# Side-chain swaps in a nanobody against a DnaA N-terminal domain

Our target was an 85-residue sequence from an Actinomycetota protein containing a DnaA N-terminal domain. The site lay mostly along its helices, with a neighboring strand and loops.

Target sequence: MELQEIRNRWNEVLDAVLEVDRVSWLSFFDARLAEFDGTVLTLDFSDARKLSSSHEFSQVRINQHQILTQAIYKVFNIEVRIAEQ

Starting nanobody: EVQLVESGGGLVRAGGSLRLSCAASLRISISDIYLVGWFRQDPGKEREFVAAIFWSSGSTSYPDSVKGRFTISKDNARNAVYLQMNNLKPEDTAVYYCAVRLNGASPGDRSVYWGQGTQVTVSS

Folding the sequences together gives this model.
């Protein structure tokens, strides 16, 4: 799975997140997909102007990442971990 | 590149109304738009979500702080988005930004574009 394939259908992932949790959807809707090494998908929030939480290790943020990875699995049938930069 | 321009801001008394507009400096194909949103920010505070409209479905979303007072709408013929703000309160004072998220993405390119903002000031 190439990064560009994930980018091309990313709004399908965002739609899946929205069906579960609108707050999580807001947290990710303006992230850029910066890098994918086959296991870790790296999101870039530099364009977001601080719309997302900076609490990467909070329980809330952990739950948001789980929602996102489940949405990715639903669309692409791959298991990924999320990193933020 | 796409540039968004907000208009319609200004000074208004509490209880009053304003209508904000968001227009692109370059034409965006209607089929390229996933959603349009409005956000606001006071100096020293986090940027706050205010309203969104999903382009294809026409579905809208609002936080509780503005629900019932603010309405987002679109005009496909004019390729424009509006935010009607009624019963304004001093706490609605902020710079208001529109943003668009597009369908699909080019490699490495951003899918979200932000406007420069328009000031809304609500006096008591």
């Amino acid at each position: 799975m190439e990064l560009q394939e994930i980018r091309n259908r990313w709004n399908e992932v965002l739609d899946a997140v929205l069906e579960v949790d609108r707050v999580s959807w807001l947290s990710f809707f303006d992230a850029r997909l910066a890098e994918f090494d086959g296991t870790v998908l790296t999101l870039d929030f530099s364009d977001a102007r601080k719309l997302s939480s900076s609490h990467e290790f909070s329980q809330v943020r952990i739950n948001q990442h789980q929602i996102l990875t489940q949405a990715i699995y639903k669309v692409f049938n791959i298991e990924v971990r999320i990193a933020e930069q | 590149e796409v540039q968004l321009v907000e208009s319609g801001g200004g000074l208004v008394r509490a209880g009053g109304s304003l209508r904000l507009s968001c227009a692109a400096s370059l034409r965006i194909s209607i089929s390229d738009i996933y959603l349009v949103g409005w956000f606001r920010q006071d100096p020293g505070k986090e940027r706050e979500f205010v309203a969104a409209i999903f382009w294809s479905s026409g579905s809208t979303s609002y936080p509780d702080s503005v629900k019932g007072r603010f309405t987002i709408s679109k005009d496909n013929a004019r390729n424009a988005v509006y935010l009607q703000m009624n019963n304004l309160k001093p706490e609605d004072t902020a710079v208001y930004y529109c943003a668009v998220r597009l369908n699909g993405a080019s490699p490495g390119d951003r899918s979200v574009y932000w406007g420069q903002g328009t000031q809304v000031t609500v006096s008591s």

Numbering ran sequentially along each chain, without an antibody scheme. Nothing was measured in a lab: every structure and every effect came from a computer prediction. We compared each mutant with the template, the best design up to that point.

## R101L

We began in the binder's CDR3. Arg101 lay against the target's Leu14 and Phe29, and hydrogen-bonded to its Asn11 and Phe29 backbone. With leucine there, predicted binding was weaker, and the mutant could not be placed reliably. Leucine kept some greasy surface, but probably lacked the reach and hydrogen-bond donors this spot called for.

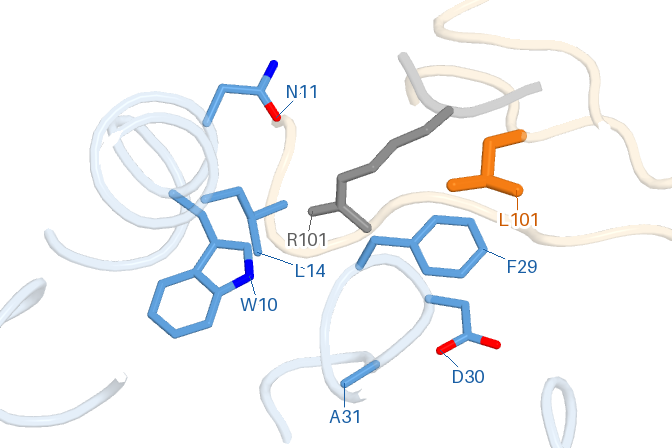
R101L beside target Asn11, Leu14 and Phe29, with the old side chain gray, the new one orange and target residues blue. These views use one predicted model apiece and draw its polar contacts as dashes; the description keeps to bonds found in a majority of the models.

## Y34Q + R101N

In CDR1, binder Tyr34 rested against the target's Asn11 and Asp15 and hydrogen-bonded to Asp15. We swapped it along with Arg101, the other side chain at Asn11. The calculation strongly disfavored the pair and gave no dependable pose. Both amides could form hydrogen bonds, so polarity alone seemed insufficient.

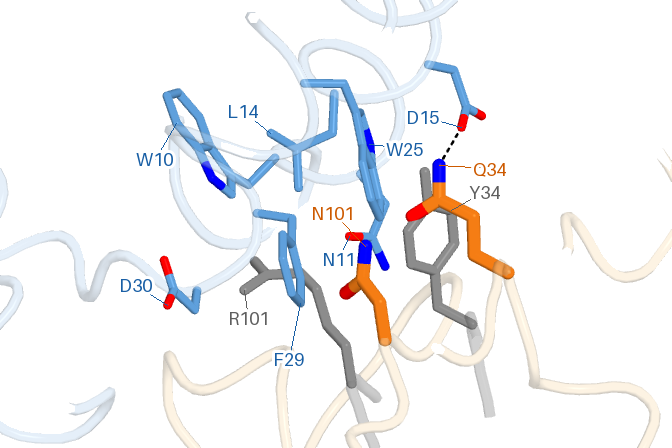
Y34Q + R101N near target Asn11, Asp15 and Phe29.

## R101E + G104N

Here the swap of binder Arg101, which bridged target Asn11 and Phe29, accompanied one at CDR3's Gly104, which grazed target Asn8 and Asn11. Predicted affinity was far lower, with no clear placement. Glutamate could not donate a hydrogen bond to a backbone carbonyl, though losing the flexible glycine may also have mattered.

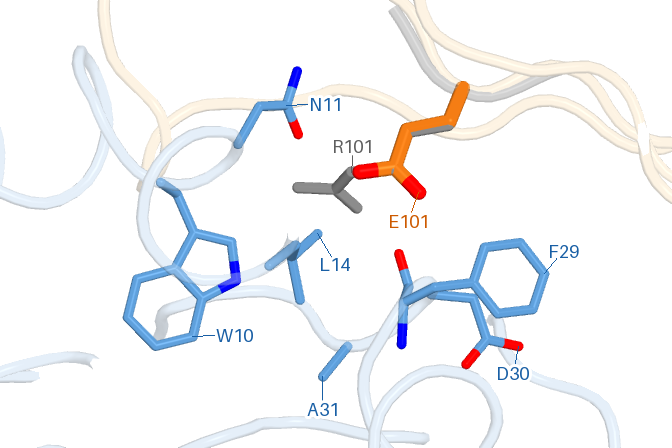
R101E laid onto the template's pose, near target Asn11, Phe29 and Asp30.

## Y34V + R101N

Next, valine replaced the binder's link to target Asp15, and asparagine its link to Asn11 and Phe29. This mutant was predicted to bind much worse, and its position was uncertain. Both side chains were shorter, and presumably fell short of those partners.

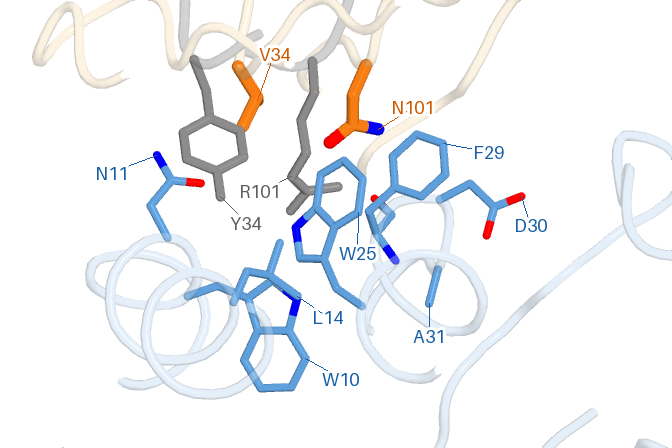
R101N + Y34V near target Asn11, Leu14 and Phe29.

## Y34H + R101Y

What about polar rings at those two binder positions, facing target Asp15 and Phe29? Predicted binding was far weaker, again without a trustworthy pose. The rings probably could not reproduce the original hydrogen-bond geometry. We still had the starting design as our template.

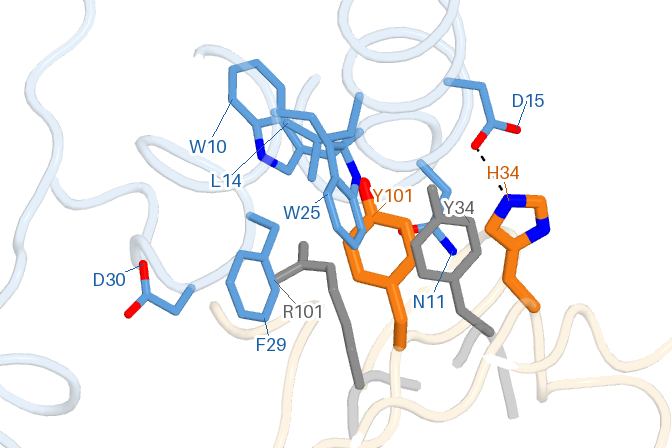
R101Y + Y34H near target Asn11, Asp15 and Phe29.

## F54Y + A99W

Binder Phe54, in CDR2, leaned on target Leu18, while Ala99 in CDR3 had no lasting contact. The calculation favored this mutant, and it became the template.

Tyr54 hydrogen-bonded to target Asp15, and Trp99 met target Phe29. The binder's framework Arg47 gained a salt bridge to target Asp30 and a hydrogen bond to the Leu26 backbone, and binder Asp109 paired with target Arg32. Binder Leu35 left target Trp25 and Phe29, and binder Ala105 lost its backbone bond to target Gln4. The new hydroxyl plausibly suited Asp15, but this comparison could not separate the swaps.

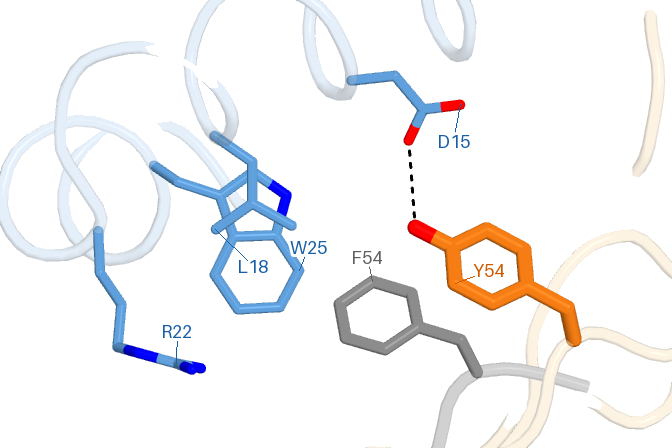
F54Y among target Asp15, Leu18, Arg22 and Trp25.

## P107A + R110Y

In the template's CDR3, Pro107 had no persistent contact. Arg110 formed a salt bridge with target Asp47, but also pressed against the like-charged target Arg32. Predicted affinity was higher, and we carried both swaps forward.

Tyr110 lay against target Arg32, Ala107 stayed clear, and binder Arg101 lost touch with target Leu14. Replacing a positive charge with an aromatic ring likely relieved repulsion, although removing the proline could have helped the loop too.

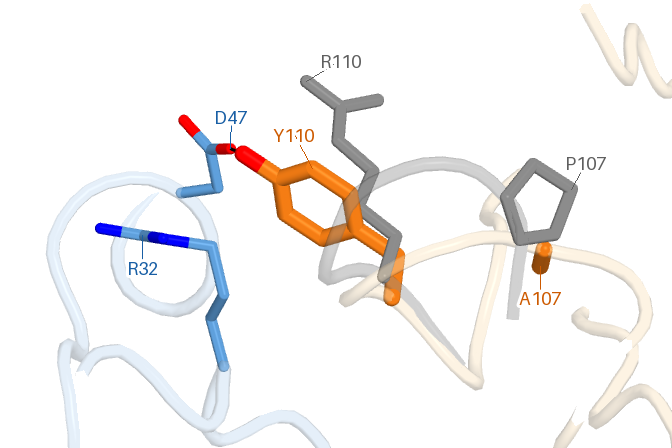
R110Y + P107A with target Arg32 and Asp47.

## L102W + Y110I

CDR3's Leu102 bonded to target Asn11 through its backbone, and Tyr110 covered target Arg32. The mutant was predicted to bind worse.

Trp102 kept the backbone bond, but Ile110 only skimmed Arg32, and binder Asp109 lost a salt bridge to target Arg7. Binder Trp99, Arg101 and Trp114 picked up target Trp25, Leu14 and Lys50, respectively. Isoleucine may have suited arginine's flat end less than a ring did, or tryptophan may have disturbed the loop.

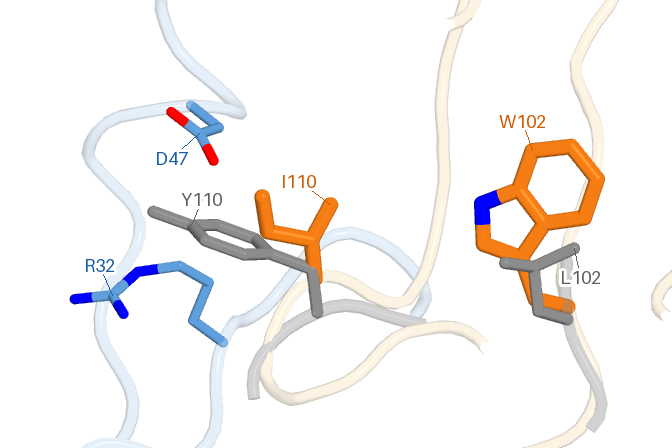
Y110I + L102W with target Arg32 and Asp47.

## Y34F + G104S

These swaps took the hydroxyl from binder Tyr34, the partner of target Asp15, and added a side chain at Gly104, which brushed target Gln4, Arg7, Asn8 and Asn11. Predicted binding was much weaker, with no settled pose. Losing the hydrogen bond was a plausible cause, but so was constraining the loop.

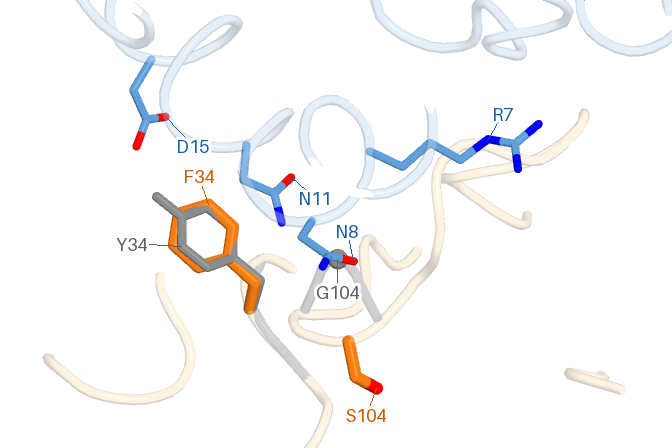
Y34F + G104S laid onto the template's pose, near target Arg7, Asn8, Asn11 and Asp15.

## Y34V + R101S

We then put small residues at binder Tyr34 and Arg101, which together held target Asn11, Asp15 and Phe29. The calculation heavily disfavored them and could not locate the binder with confidence. Valine and serine likely left much of that surface uncovered.

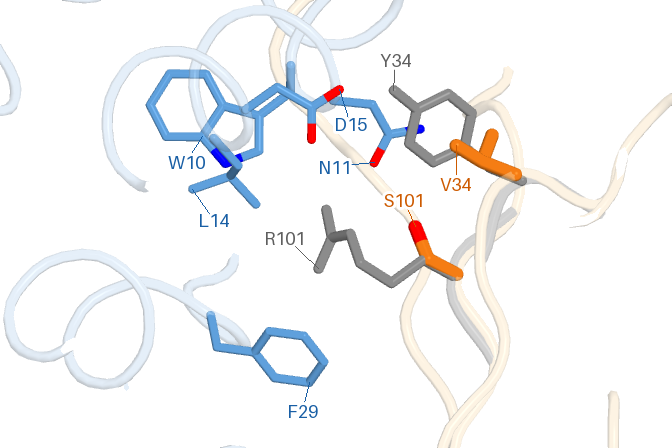
R101S + Y34V laid onto the template's pose, near target Asn11, Asp15 and Phe29.

## A105P + V112T

Within CDR3, Ala105 lightly touched target Asn8, and Val112 sat against target Phe29 and Asp30. Predicted affinity came out far lower.

Yet Thr112 kept both contacts, and Pro105 made a backbone hydrogen bond to target Gln4. Binder Leu35 and Trp99 gained target Trp25, and Arg101 regained target Leu14. The contacts did not explain the drop; a stiffer loop or a hydroxyl beside Phe29 were only guesses.

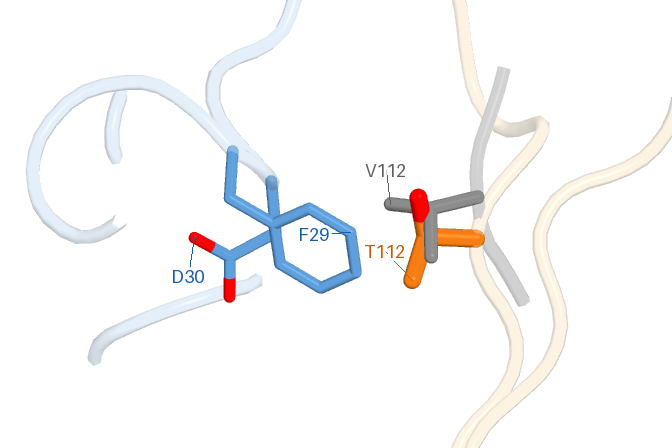
V112T beside target Phe29 and Asp30.

## R101L + G104T

Leucine again replaced binder Arg101, with its bonds to target Asn11 and Phe29, while threonine replaced Gly104 at the fringe of the target's first helix. This mutant was predicted to bind far worse and had no reliable placement. Leucine had already been disfavored alone, and threonine may have added to the cost.

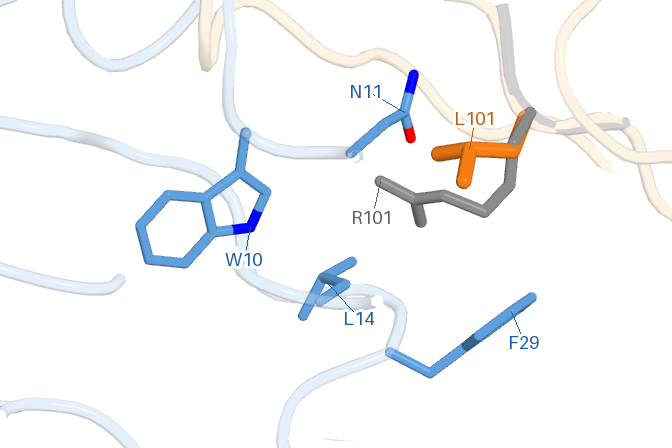
R101L laid onto the template's pose, near target Asn11, Leu14 and Phe29.

## W99A

Binder Trp99 rested on target Phe29, and this swap restored the original alanine. Predicted binding was stronger, making this mutant the template.

Ala99 still touched Phe29. Binder Leu35 returned to that ring, Arg101 recovered target Leu14, and framework Trp114 hydrogen-bonded to target Asp30. The smaller residue apparently let its neighbors settle closer. It also suggested that F54Y had driven the earlier gain, although the template had changed in between.

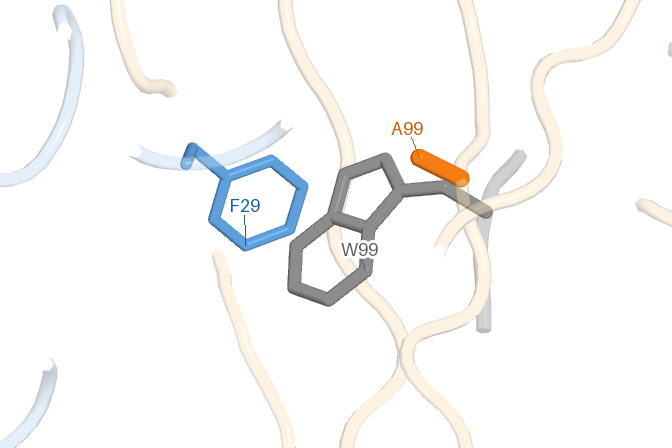
W99A beside target Phe29.

## L102F

Binder Leu102 held target Asn11 through its backbone. With phenylalanine as the only swap, predicted affinity was much lower.

The backbone bond survived, but binder Ala99 lost target Phe29, and binder Asp109 lost its contact and salt bridge with target Arg32. The effect therefore seemed indirect: a bulky ring here may have reshaped CDR3, as tryptophan might have done earlier.

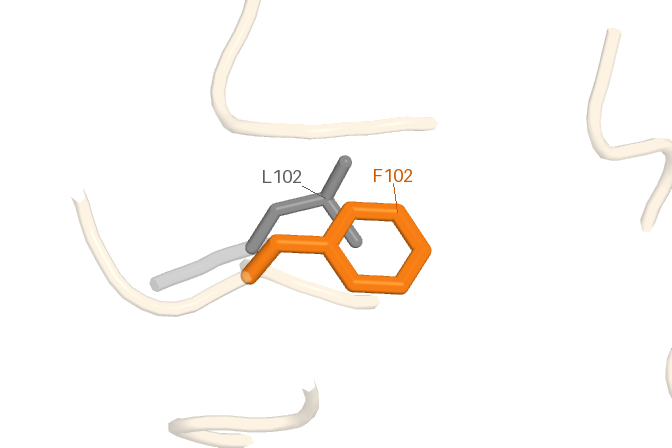
Close-up of L102F, with no target residue near enough to be drawn.

## Y34Q + L102T

Both old binder residues touched target Asn11, and Tyr34 also bonded to target Asp15. The pair was strongly disfavored by the calculation, which left the pose unresolved. Glutamine may have been a poor stand-in for the phenol, and branched threonine may have shifted the loop's backbone.

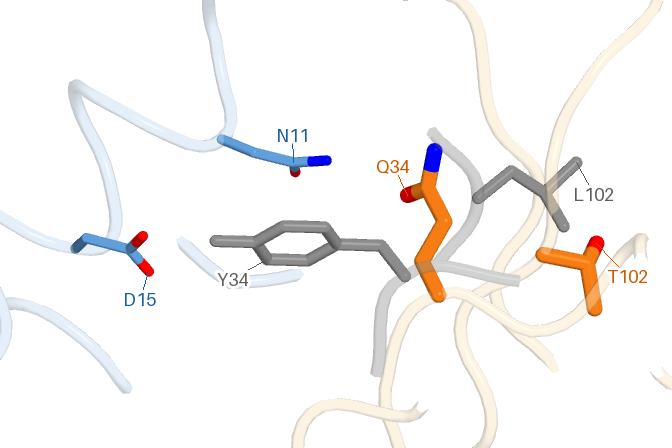
Y34Q + L102T with target Asn11 and Asp15.

## Y34E

Here binder Tyr34, lying across target Asn11 and Asp15, was swapped alone. Predicted binding was far weaker, and no credible pose emerged. As in every swap at this position, the ring-and-hydroxyl combination was lost, and glutamate's charge probably repelled Asp15 as well.

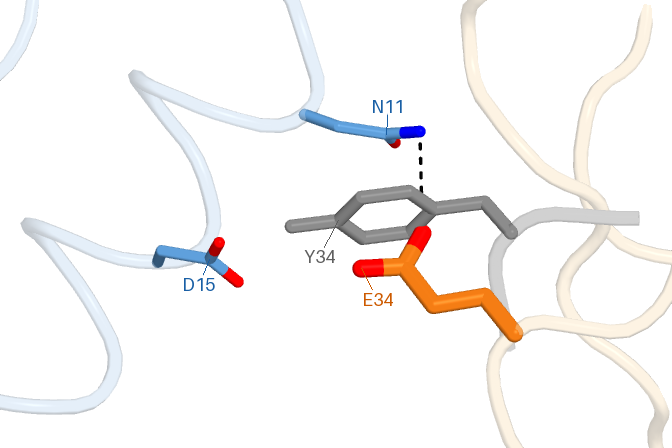
Y34E with target Asn11 and Asp15.

## N103Q + Y110D

CDR3's Asn103 made glancing contact with target Asn11. Tyr110 covered target Arg32 and, in this template, hydrogen-bonded to target Asp47. The mutant was predicted to bind much worse, with its placement in doubt. Aspartate might have attracted Arg32, but it gave up the ring and risked repelling Asp47. Glutamine's share remained unknown.

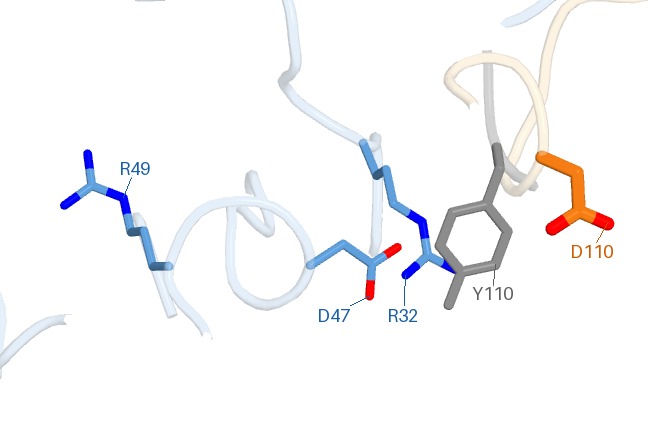
Y110D near target Arg32, Asp47 and Arg49.

## The design carrying F54Y + P107A + R110Y

The best design overall was the template left by W99A. It was predicted to bind far better than the start, with moderate confidence in its modelled interface.

Final sequence: EVQLVESGGGLVRAGGSLRLSCAASLRISISDIYLVGWFRQDPGKEREFVAAIYWSSGSTSYPDSVKGRFTISKDNARNAVYLQMNNLKPEDTAVYYCAVRLNGASAGDYSVYWGQGTQVTVSS

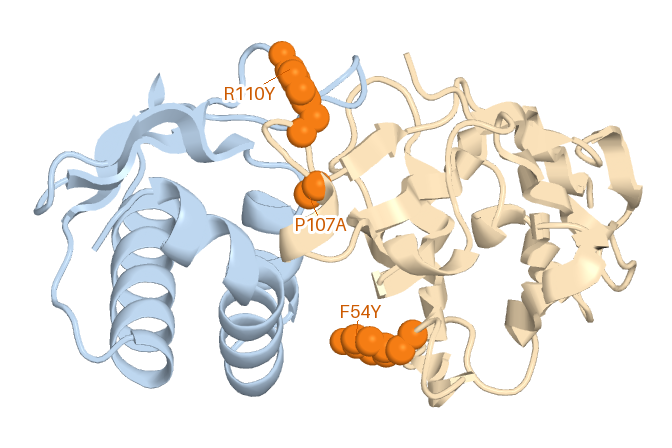
The whole final complex, with the target pale blue, the binder pale orange and side chains differing from the start as orange spheres.

So what did this target want? The predictions favored binder Arg101, long enough to lie along target Leu14 and Phe29 while hydrogen-bonding to Asn11 and the Phe29 backbone. They favored tyrosines at binder positions 34 and 54, offering hydroxyls to target Asp15. By target Arg32 and Asp47, they favored a neutral aromatic hydrogen-bonder, Tyr110, with binder Asp109 pairing with target Arg7 and Arg32. Target Phe29 was surrounded by the binder's nonpolar Leu35, Phe39, Ala99, Val112 and Trp114, while binder Arg47 paired with target Asp30.

The predictions argued against replacing binder Tyr34 or Arg101, and against large rings at 99 or 102. Charge or an aliphatic side chain at 110, and swaps at 103, 104, 105 or 112, also appeared unpromising, though that evidence came only from paired swaps.